Designing a minibinder against an HTH cro/C1-type domain-containing protein

The target is an HTH cro/C1-type domain-containing protein from Bacteria candidate phyla.

Target sequence, possibly one domain of the protein: MNNNYIGENIKIYRERQNLTQQQLADKIGKTWEMISRYERGVSSPLNQLESLAKALNTTPSDLLNDITDGSIKMNFSRVPLFTTIPNNFVFNKSNTYLFYNAPDWVLSVDPEAFALDMVVIDGSKGIMYVSPNSEINLNDMVLIREDNGLKIESVKTFKGINILGKLLAQEMRY

Starting binder sequence: DELARARLALGISRYARQNTPAARQALVNVVRRAYEQDPKLLETMRELAREYAKENGPLGQEALPRFEKVAEEVKREFQ

Predicted structure:
């Protein structure tokens, strides 16, 4: 059990941003000594949590998450979510206001990856992750446009032009 | 050969929908690799571009000149 996981999270996120304690302090109007106290657990950062999260390009939830707890180590990130087909089949974050909390590996594969509610393909319940930018290979499945709809096809068999992206993974819901 | 066609199709579709330097360069790279494999694939790329424009209305028609510039750039590299 780690009694100072919030302070450790602040340090982790600060170092990922290549920020010194002084630079983080400047972003939130505090001293580097106060940042040091937050990170060491000598002072509570809770009154500054939103400011710290903004400065560290993360959320207060991320800073409150005890990543040293051995029971759950998976981080999540927001990907654009589509429950309807956007105009011209352009699946980017400017064409939706919805998001889905996906495992971090999804955006690690492709920063422009998106989530698709399976309702728009076949009416089933589930979420599919698609990468518009990943290189495709013969054994991959791809999202394609067919007329005004969407389909999933194998690279080996699809001969058309409207390939929208590579399927990364699917989450089933019942 | 079927893989090269699918990669060209994805690159064309990406660049049409994302008019960005990154998407353009990705298509250039795919076309370059295809041309090194078989110079006839440059004409395959052009056929796919025309098919994309036919199927995708104004988005596709606006993108046709961009696809031809990519094809010309790659062809010049091998002259």
């Amino acid at each position: 059990m780690n009694n100072n996981y919030i302070g450790e999270n602040i340090k982790i996120y600060r170092e990922r941003q290549n920020l010194t304690q002084q630079q983080l302090a400047d972003k939130i109007g505090k001293t580097w000594e106060m940042i040091s106290r937050y990170e060491r657990g000598v002072s509570s950062p809770l009154n500054q949590l939103e400011s710290l999260a903004k400065a560290l390009n993360t959320t207060p939830s991320d800073l409150l998450n005890d990543i040293t707890d051995g029971s759950i180590k998976m981080n999540f990130s927001r990907v654009p979510l589509f429950t309807t087909i956007p105009n011209n089949f352009v699946f980017n974050k400017s064409n939706t206001y919805l998001f889905y909390n996906a495992p971090d590996w999804v955006l690690s594969v492709d920063p422009e990856a998106f989530a698709l509610d399976m309702v728009v393909i076949d009416g089933s319940k589930g979420i599919m992750y698609v990468s518009p930018n990943s290189e495709i290979n013969l054994n991959d499945m791809v999202l394609i446009r067919e007329d005004n709809g969407l389909k999933i096809e194998s690279v080996k068999t699809f001969k058309g032009i409207n390939i929208l992206g590579k399927l990364l993974a699917q989450e089933m819901r019942y | 050969d079927e893989l090269a066609r699918a990669r060209l199709a994805l690159g064309i579709s990406r660049y049409a929908r994302q008019n960005t330097p990154a998407a353009r360069q990705a298509l250039v790279n795919v076309v370059r690799r295809a041309y090194e494999q078989d110079p006839k694939l440059l004409e395959t790329m052009r056929e796919l571009a025309r098919e994309y424009a036919k199927e995708n209305g104004p988005l596709g028609q606006e993108a046709l000149p961009r696809f031809e510039k990519v094809a010309e750039e790659v062809k010049r590299e091998f002259q």

All structures and outcomes here are computed predictions, with no laboratory measurement behind them.

We begin with L59→I in helix 4 of the binder. Compared with the parent, meaning the best design so far, the predicted outcome for binding is a large loss. L59 only grazes target N88, whereas isoleucine packs against it, but the binder's R33 loses its salt bridge to target E135. Isoleucine branches close to the backbone and may sit less comfortably in the helix. The starting design remains the parent.

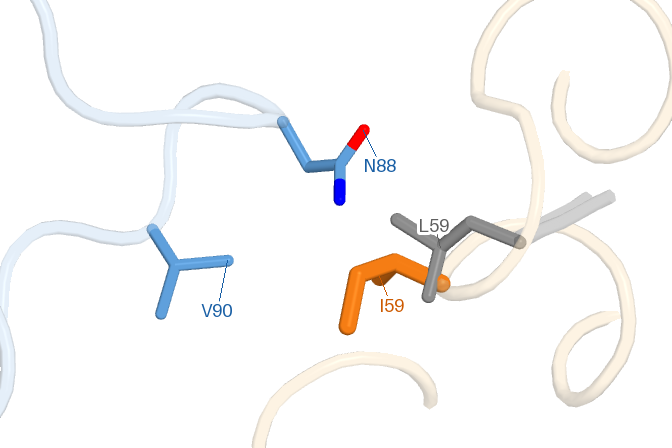
L59→I near target N88 and V90, with the old side chain gray, the new one orange and target residues blue. Dashes in these pictures mark polar contacts in a single prediction; a bond that most other predictions lack is treated as absent in the text.

Introduced into helix 1, E2→N is predicted to improve binding. The glutamate forms a salt bridge with target K159. Asparagine instead packs against K159 and hydrogen-bonds to the target backbone at V155, K156 and F158. The binder's R5 also gains packing on K159 and hydrogen bonds to the backbone of F158 and G160. A short amide, able to both donate and accept hydrogen bonds, seems well matched to this loop. This candidate becomes the parent.

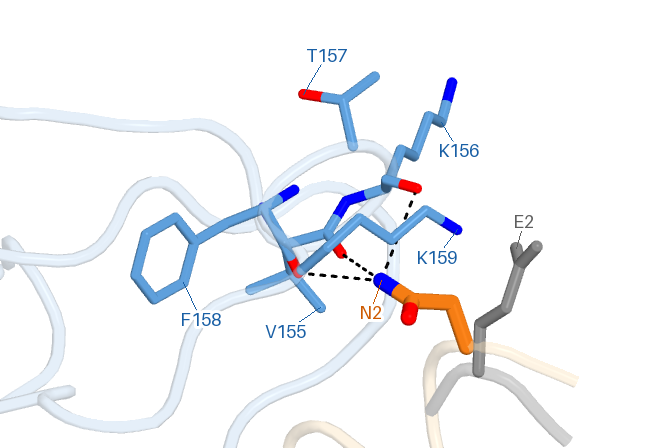
E2→N beside the target loop from V155 to K159.

Given A22→F in helix 2 and N56→R in helix 3, the next candidate is expected to fall far short of the parent in binding. A22 has no stable target contact, and phenylalanine only brushes target N133. N56 hydrogen-bonds to target R145 and N162, while arginine keeps just a faint contact with R145. Bringing positive charges together may be costly, but the two mutations cannot be judged separately here.

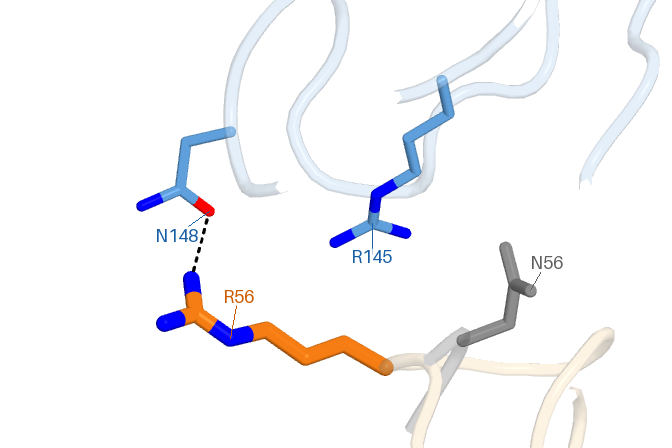
N56→R near target R145 and N148, with the old binder laid onto the new pose.

Together, R7→H in helix 1 and E51→Q in helix 3 probably leave the binder holding the target much less tightly. R7 packs on target E135 and I136, forms a salt bridge with E135, and hydrogen-bonds to N137 and the I136 backbone. The shorter, mostly uncharged histidine retains only the I136 contacts. Binder position 51 packs on target I161 either way. Position 7 is therefore the likelier cause, though this pair does not isolate it.

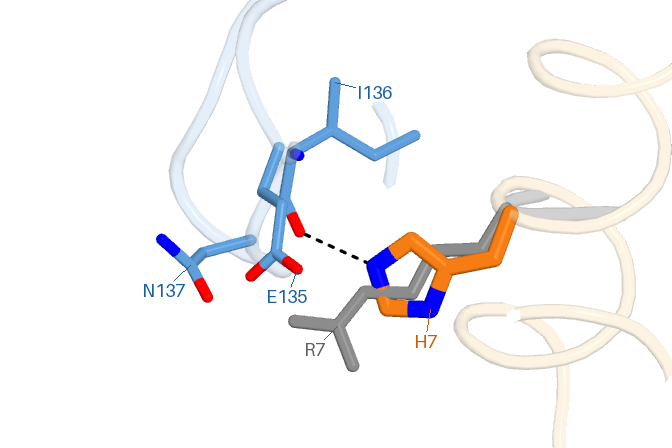
R7→H beside target E135, I136 and N137.

The binder with R14→L in helix 1 is predicted to be a much weaker hit than the parent. R14 packs against target N133 and hydrogen-bonds to it. Leucine, whose side chain cannot form hydrogen bonds, packs on target P132 instead, and the binder's R5 loses its bond to the target's F158 backbone. Nonpolar packing appears to be a poor substitute at this polar spot.

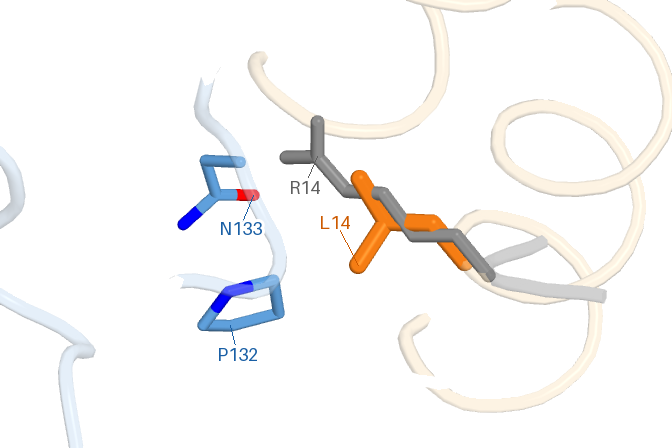
R14→L beside target P132 and N133.

For A6→M with R14→K, both in helix 1, the computed call is much worse. A6 lies lightly against target I136, V155 and I163, while methionine packs on V155, F158 and I163. Lysine keeps the hydrogen bond to target N133, loses the packing there, and adds a salt bridge to target E112. Meanwhile, the binder's N2 loses contacts with target K156 and K159, and its L3 shifts from target L138 to I136. The larger methionine may displace the start of the helix, although lysine could share the blame.

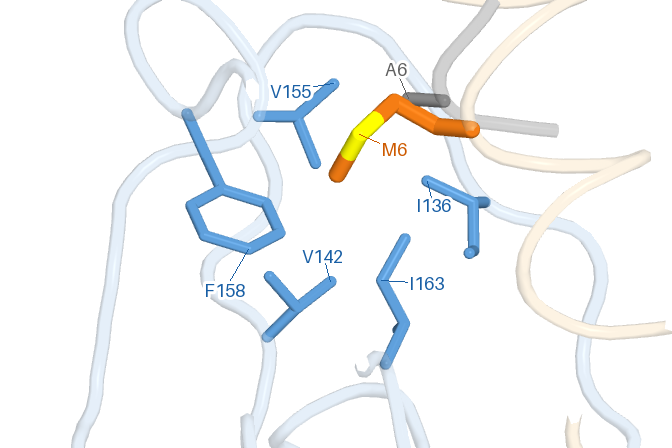
A6→M among target I136, V142, V155, F158 and I163.

The predicted binding outcome for L3→K with L10→R, both in helix 1, is a large loss. In the parent, L3 packs on target N137 and L138, and L10 on target I136 and I163. The candidate cannot be placed reliably on the target, so its contacts are unknown. Either mutation could be at fault, since each puts a charge where a leucine meets a largely hydrophobic surface.

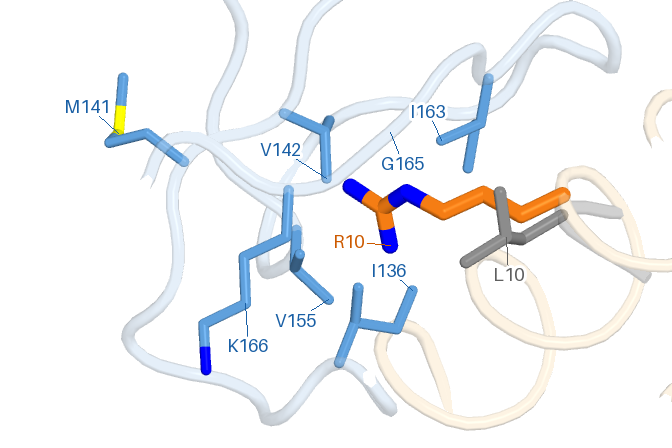
L10→R near target I136, I163 and K166, with the candidate laid onto the parent's pose.

Introduced alone, R7→P is a major predicted setback for binding. Proline makes only a glancing contact with target I136, giving up arginine's salt bridge to E135 and its hydrogen bonds to I136 and N137. It also lacks the backbone NH that a helix relies on, so it may distort helix 1. Both replacements at position 7 lose the reach to E135 and N137, which suggests that this reach matters.

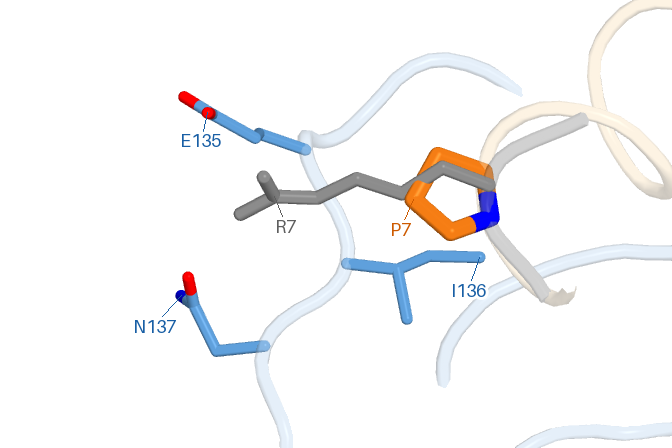
R7→P beside target E135, I136 and N137.

Given E55→F in helix 3, the candidate is expected to fall short of the parent in binding. The glutamate hydrogen-bonds to target N162, while phenylalanine packs on target I161 instead. The binder's R5 also loses its bond to the target's F158 backbone. A bulky ring with no polar group may be a poor fit at this partly polar edge.

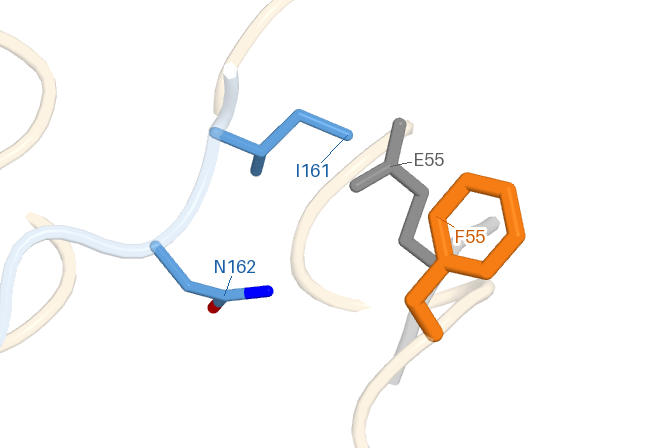
E55→F beside target I161 and N162.

A9→F, in helix 1, probably leaves the binder attached much less tightly. Alanine packs on target I161, and phenylalanine extends that packing to F158 and I163. However, the binder's N2 loses its hydrogen bonds to the target backbone at V155 and F158, packing on K156 and F158 instead. The added bulk may alter how the helix sits, so a richer local contact comes at a price elsewhere.

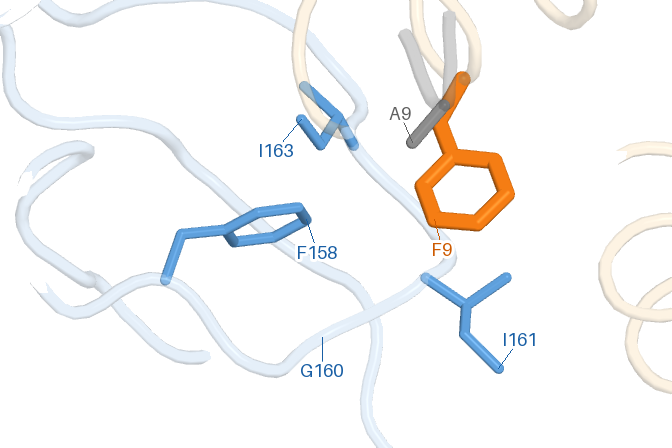
A9→F among target F158, G160, I161 and I163.

The binder with R14→I and R17→A, both in helix 1, is modelled as a far weaker hit than the parent. Isoleucine trades the contacts with target N133 for packing on P132 and L164. R17 packs on target L164 and hydrogen-bonds to its backbone, whereas alanine only skims target V90. The binder's Q18 gains contacts with target V90 and N92, but its E55 loses the bond to target N162. The result echoes R14→L, without separating the two mutations.

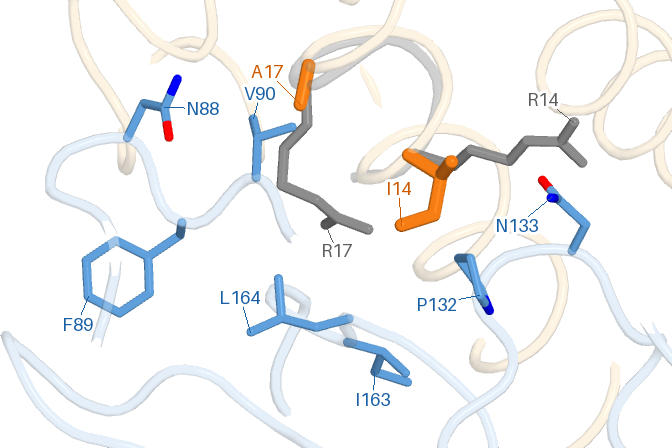
R14→I and R17→A near target V90, P132, N133 and L164.

For R17→A paired with A22→L, the predicted call is worse. Alanine at 17 gives up the contacts with target L164 and packs on target V90. Binder position 22 has no lasting target contact before or after. Further away, the binder's A6 and A9 gain packing on target F158, while its N2 loses backbone bonds to V155 and F158. Helix 1 seems to shift, but we cannot tell which mutation moves it.

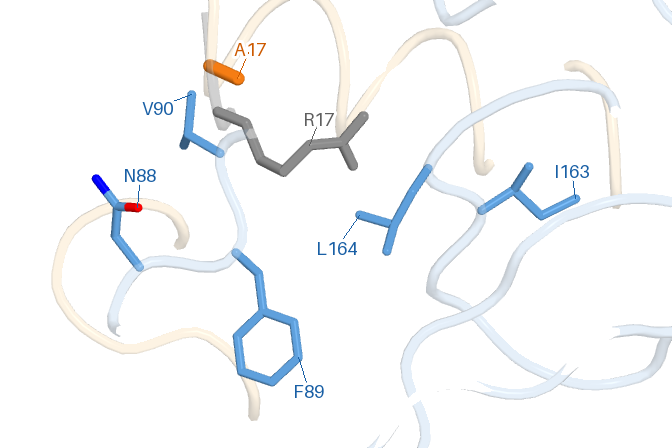
R17→A near target V90, I163 and L164.

With N2→L in helix 1 and R33→E in helix 2, the computed binding outcome is a large loss. Leucine packs on target K156 and K159 but cannot make asparagine's hydrogen bonds to the loop backbone. R33 forms a salt bridge with target E135, whereas glutamate makes no stable contact and may be repelled. Each mutation removes a polar interaction, so either or both could be responsible.

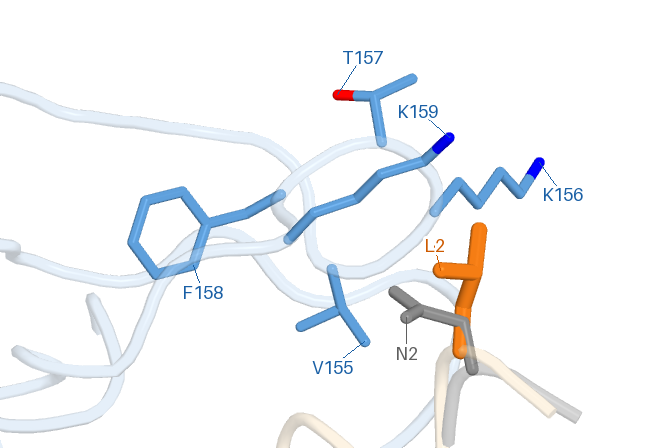
N2→L beside the target loop from V155 to K159.

Introduced into helix 1, I12→N is predicted to be a severe setback for binding. Although I12 packs on target I161 in the starting design, it has no consistent target contact in the parent, and neither does asparagine. Elsewhere, the binder's N2 loses packing on target K159, and its R17 on target L164. Asparagine is polar and a poor helix former, so it may weaken the binder's own structure.

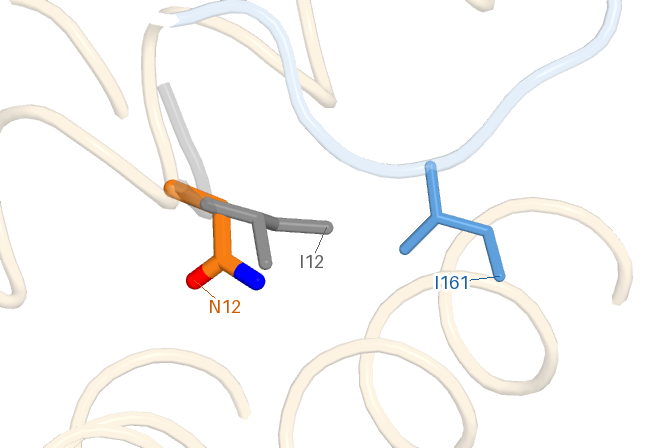
I12→N near target I161.

Given A22→L alone, the candidate is expected to fall far below the parent in binding. Neither side chain makes a steady contact with the target. The binder's N2 loses packing on target K159, and its R5 the bond to the F158 backbone, but these distant changes do not readily explain the size of the drop. The loss is smaller when R17→A accompanies this mutation, so the earlier pair is no evidence that R17 is essential.

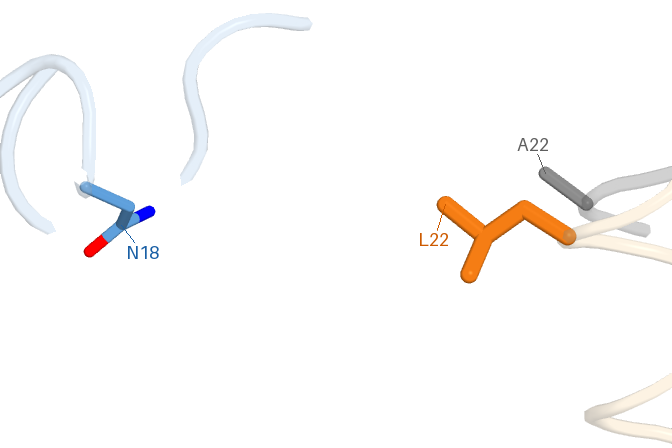
A22→L, shown with target N18.

A9→V in helix 1 with L48→R in helix 3 probably makes binding much less tight. Like phenylalanine, valine extends the packing at position 9 from target I161 to F158 and I163, and the binder's N2 again loses its packing on target K159. Arginine at 48 still packs on I161, but brings a charge to that hydrophobic contact. Crowding at position 9 would fit both of its replacements, although L48→R may contribute here.

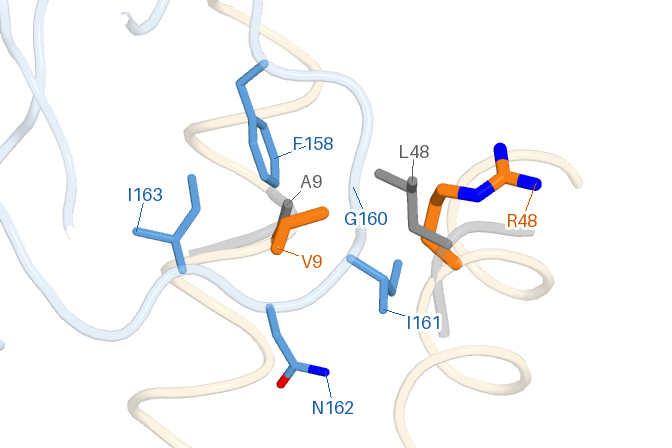
A9→V and L48→R around target F158, I161 and I163.

The binder with L10→H in helix 1 and E55→D in helix 3 is predicted to be a stronger hit than the parent. Histidine keeps leucine's packing on target I136 and I163 and adds a hydrogen bond to the P132 backbone. Its compact, mostly neutral ring may suit the site better than arginine does. D55 gives up the bond to target N162, packs on I161 and makes a backbone hydrogen bond to target R145. The binder's R5 loses its bond to the F158 backbone. E55→F loses the same bonds, so neither seems indispensable. The gain belongs to the pair, and both mutations are kept.

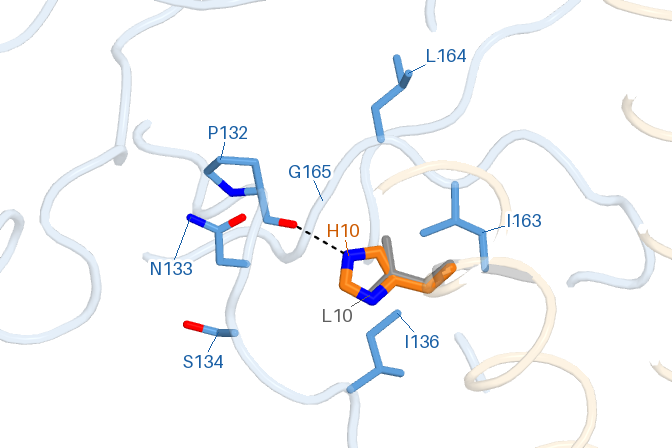
L10→H near target P132, I136 and I163.

This candidate is the best design overall. It carries E2→N, L10→H and E55→D, has a confidently modelled interface, and is predicted to bind far better than the starting design.

Final binder sequence: DNLARARLAHGISRYARQNTPAARQALVNVVRRAYEQDPKLLETMRELAREYAKDNGPLGQEALPRFEKVAEEVKREFQ

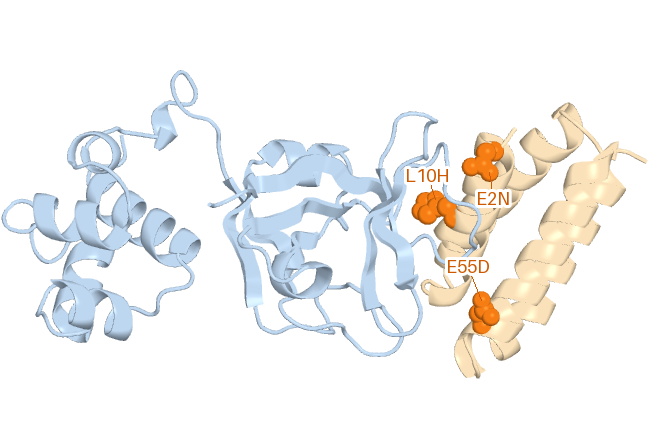
The whole final complex, with the target pale blue, the binder pale orange and the side chains that differ from the start as orange spheres.

The predictions favor an interface carried by helix 1, which pairs hydrogen bonds to the target's loops with close packing. Binder position 2 suits a short amide that reaches the target backbone from V155 to F158, supported by R5 at target K159 and G160. Arginine is favored at position 7, facing target E135 to N137, and at position 14, facing target N133. Histidine at 10, accompanied by aspartate at 55, joins hydrophobic packing to a backbone hydrogen bond.

Around this core, the best design keeps binder L3 against target L138 and R33 against target E135. Binder L48, E51, Y52 and D55 surround target I161, and N56 bonds to target R145 and N162. These roles rest on modelled contacts and paired mutations, so they are less certain.

The predictions argue against extra bulk at binder positions 9 and 22, and possibly 6, and against proline at 7, asparagine at 12 and isoleucine at 59. They also discourage replacing the polar side chains at 2, 14 and 55 with hydrophobic ones and, more tentatively, adding positive charge at 3, 10, 48 or 56. On this target, added packing is not enough to improve predicted binding, and the favored design keeps its hydrogen bonds to the loop backbones.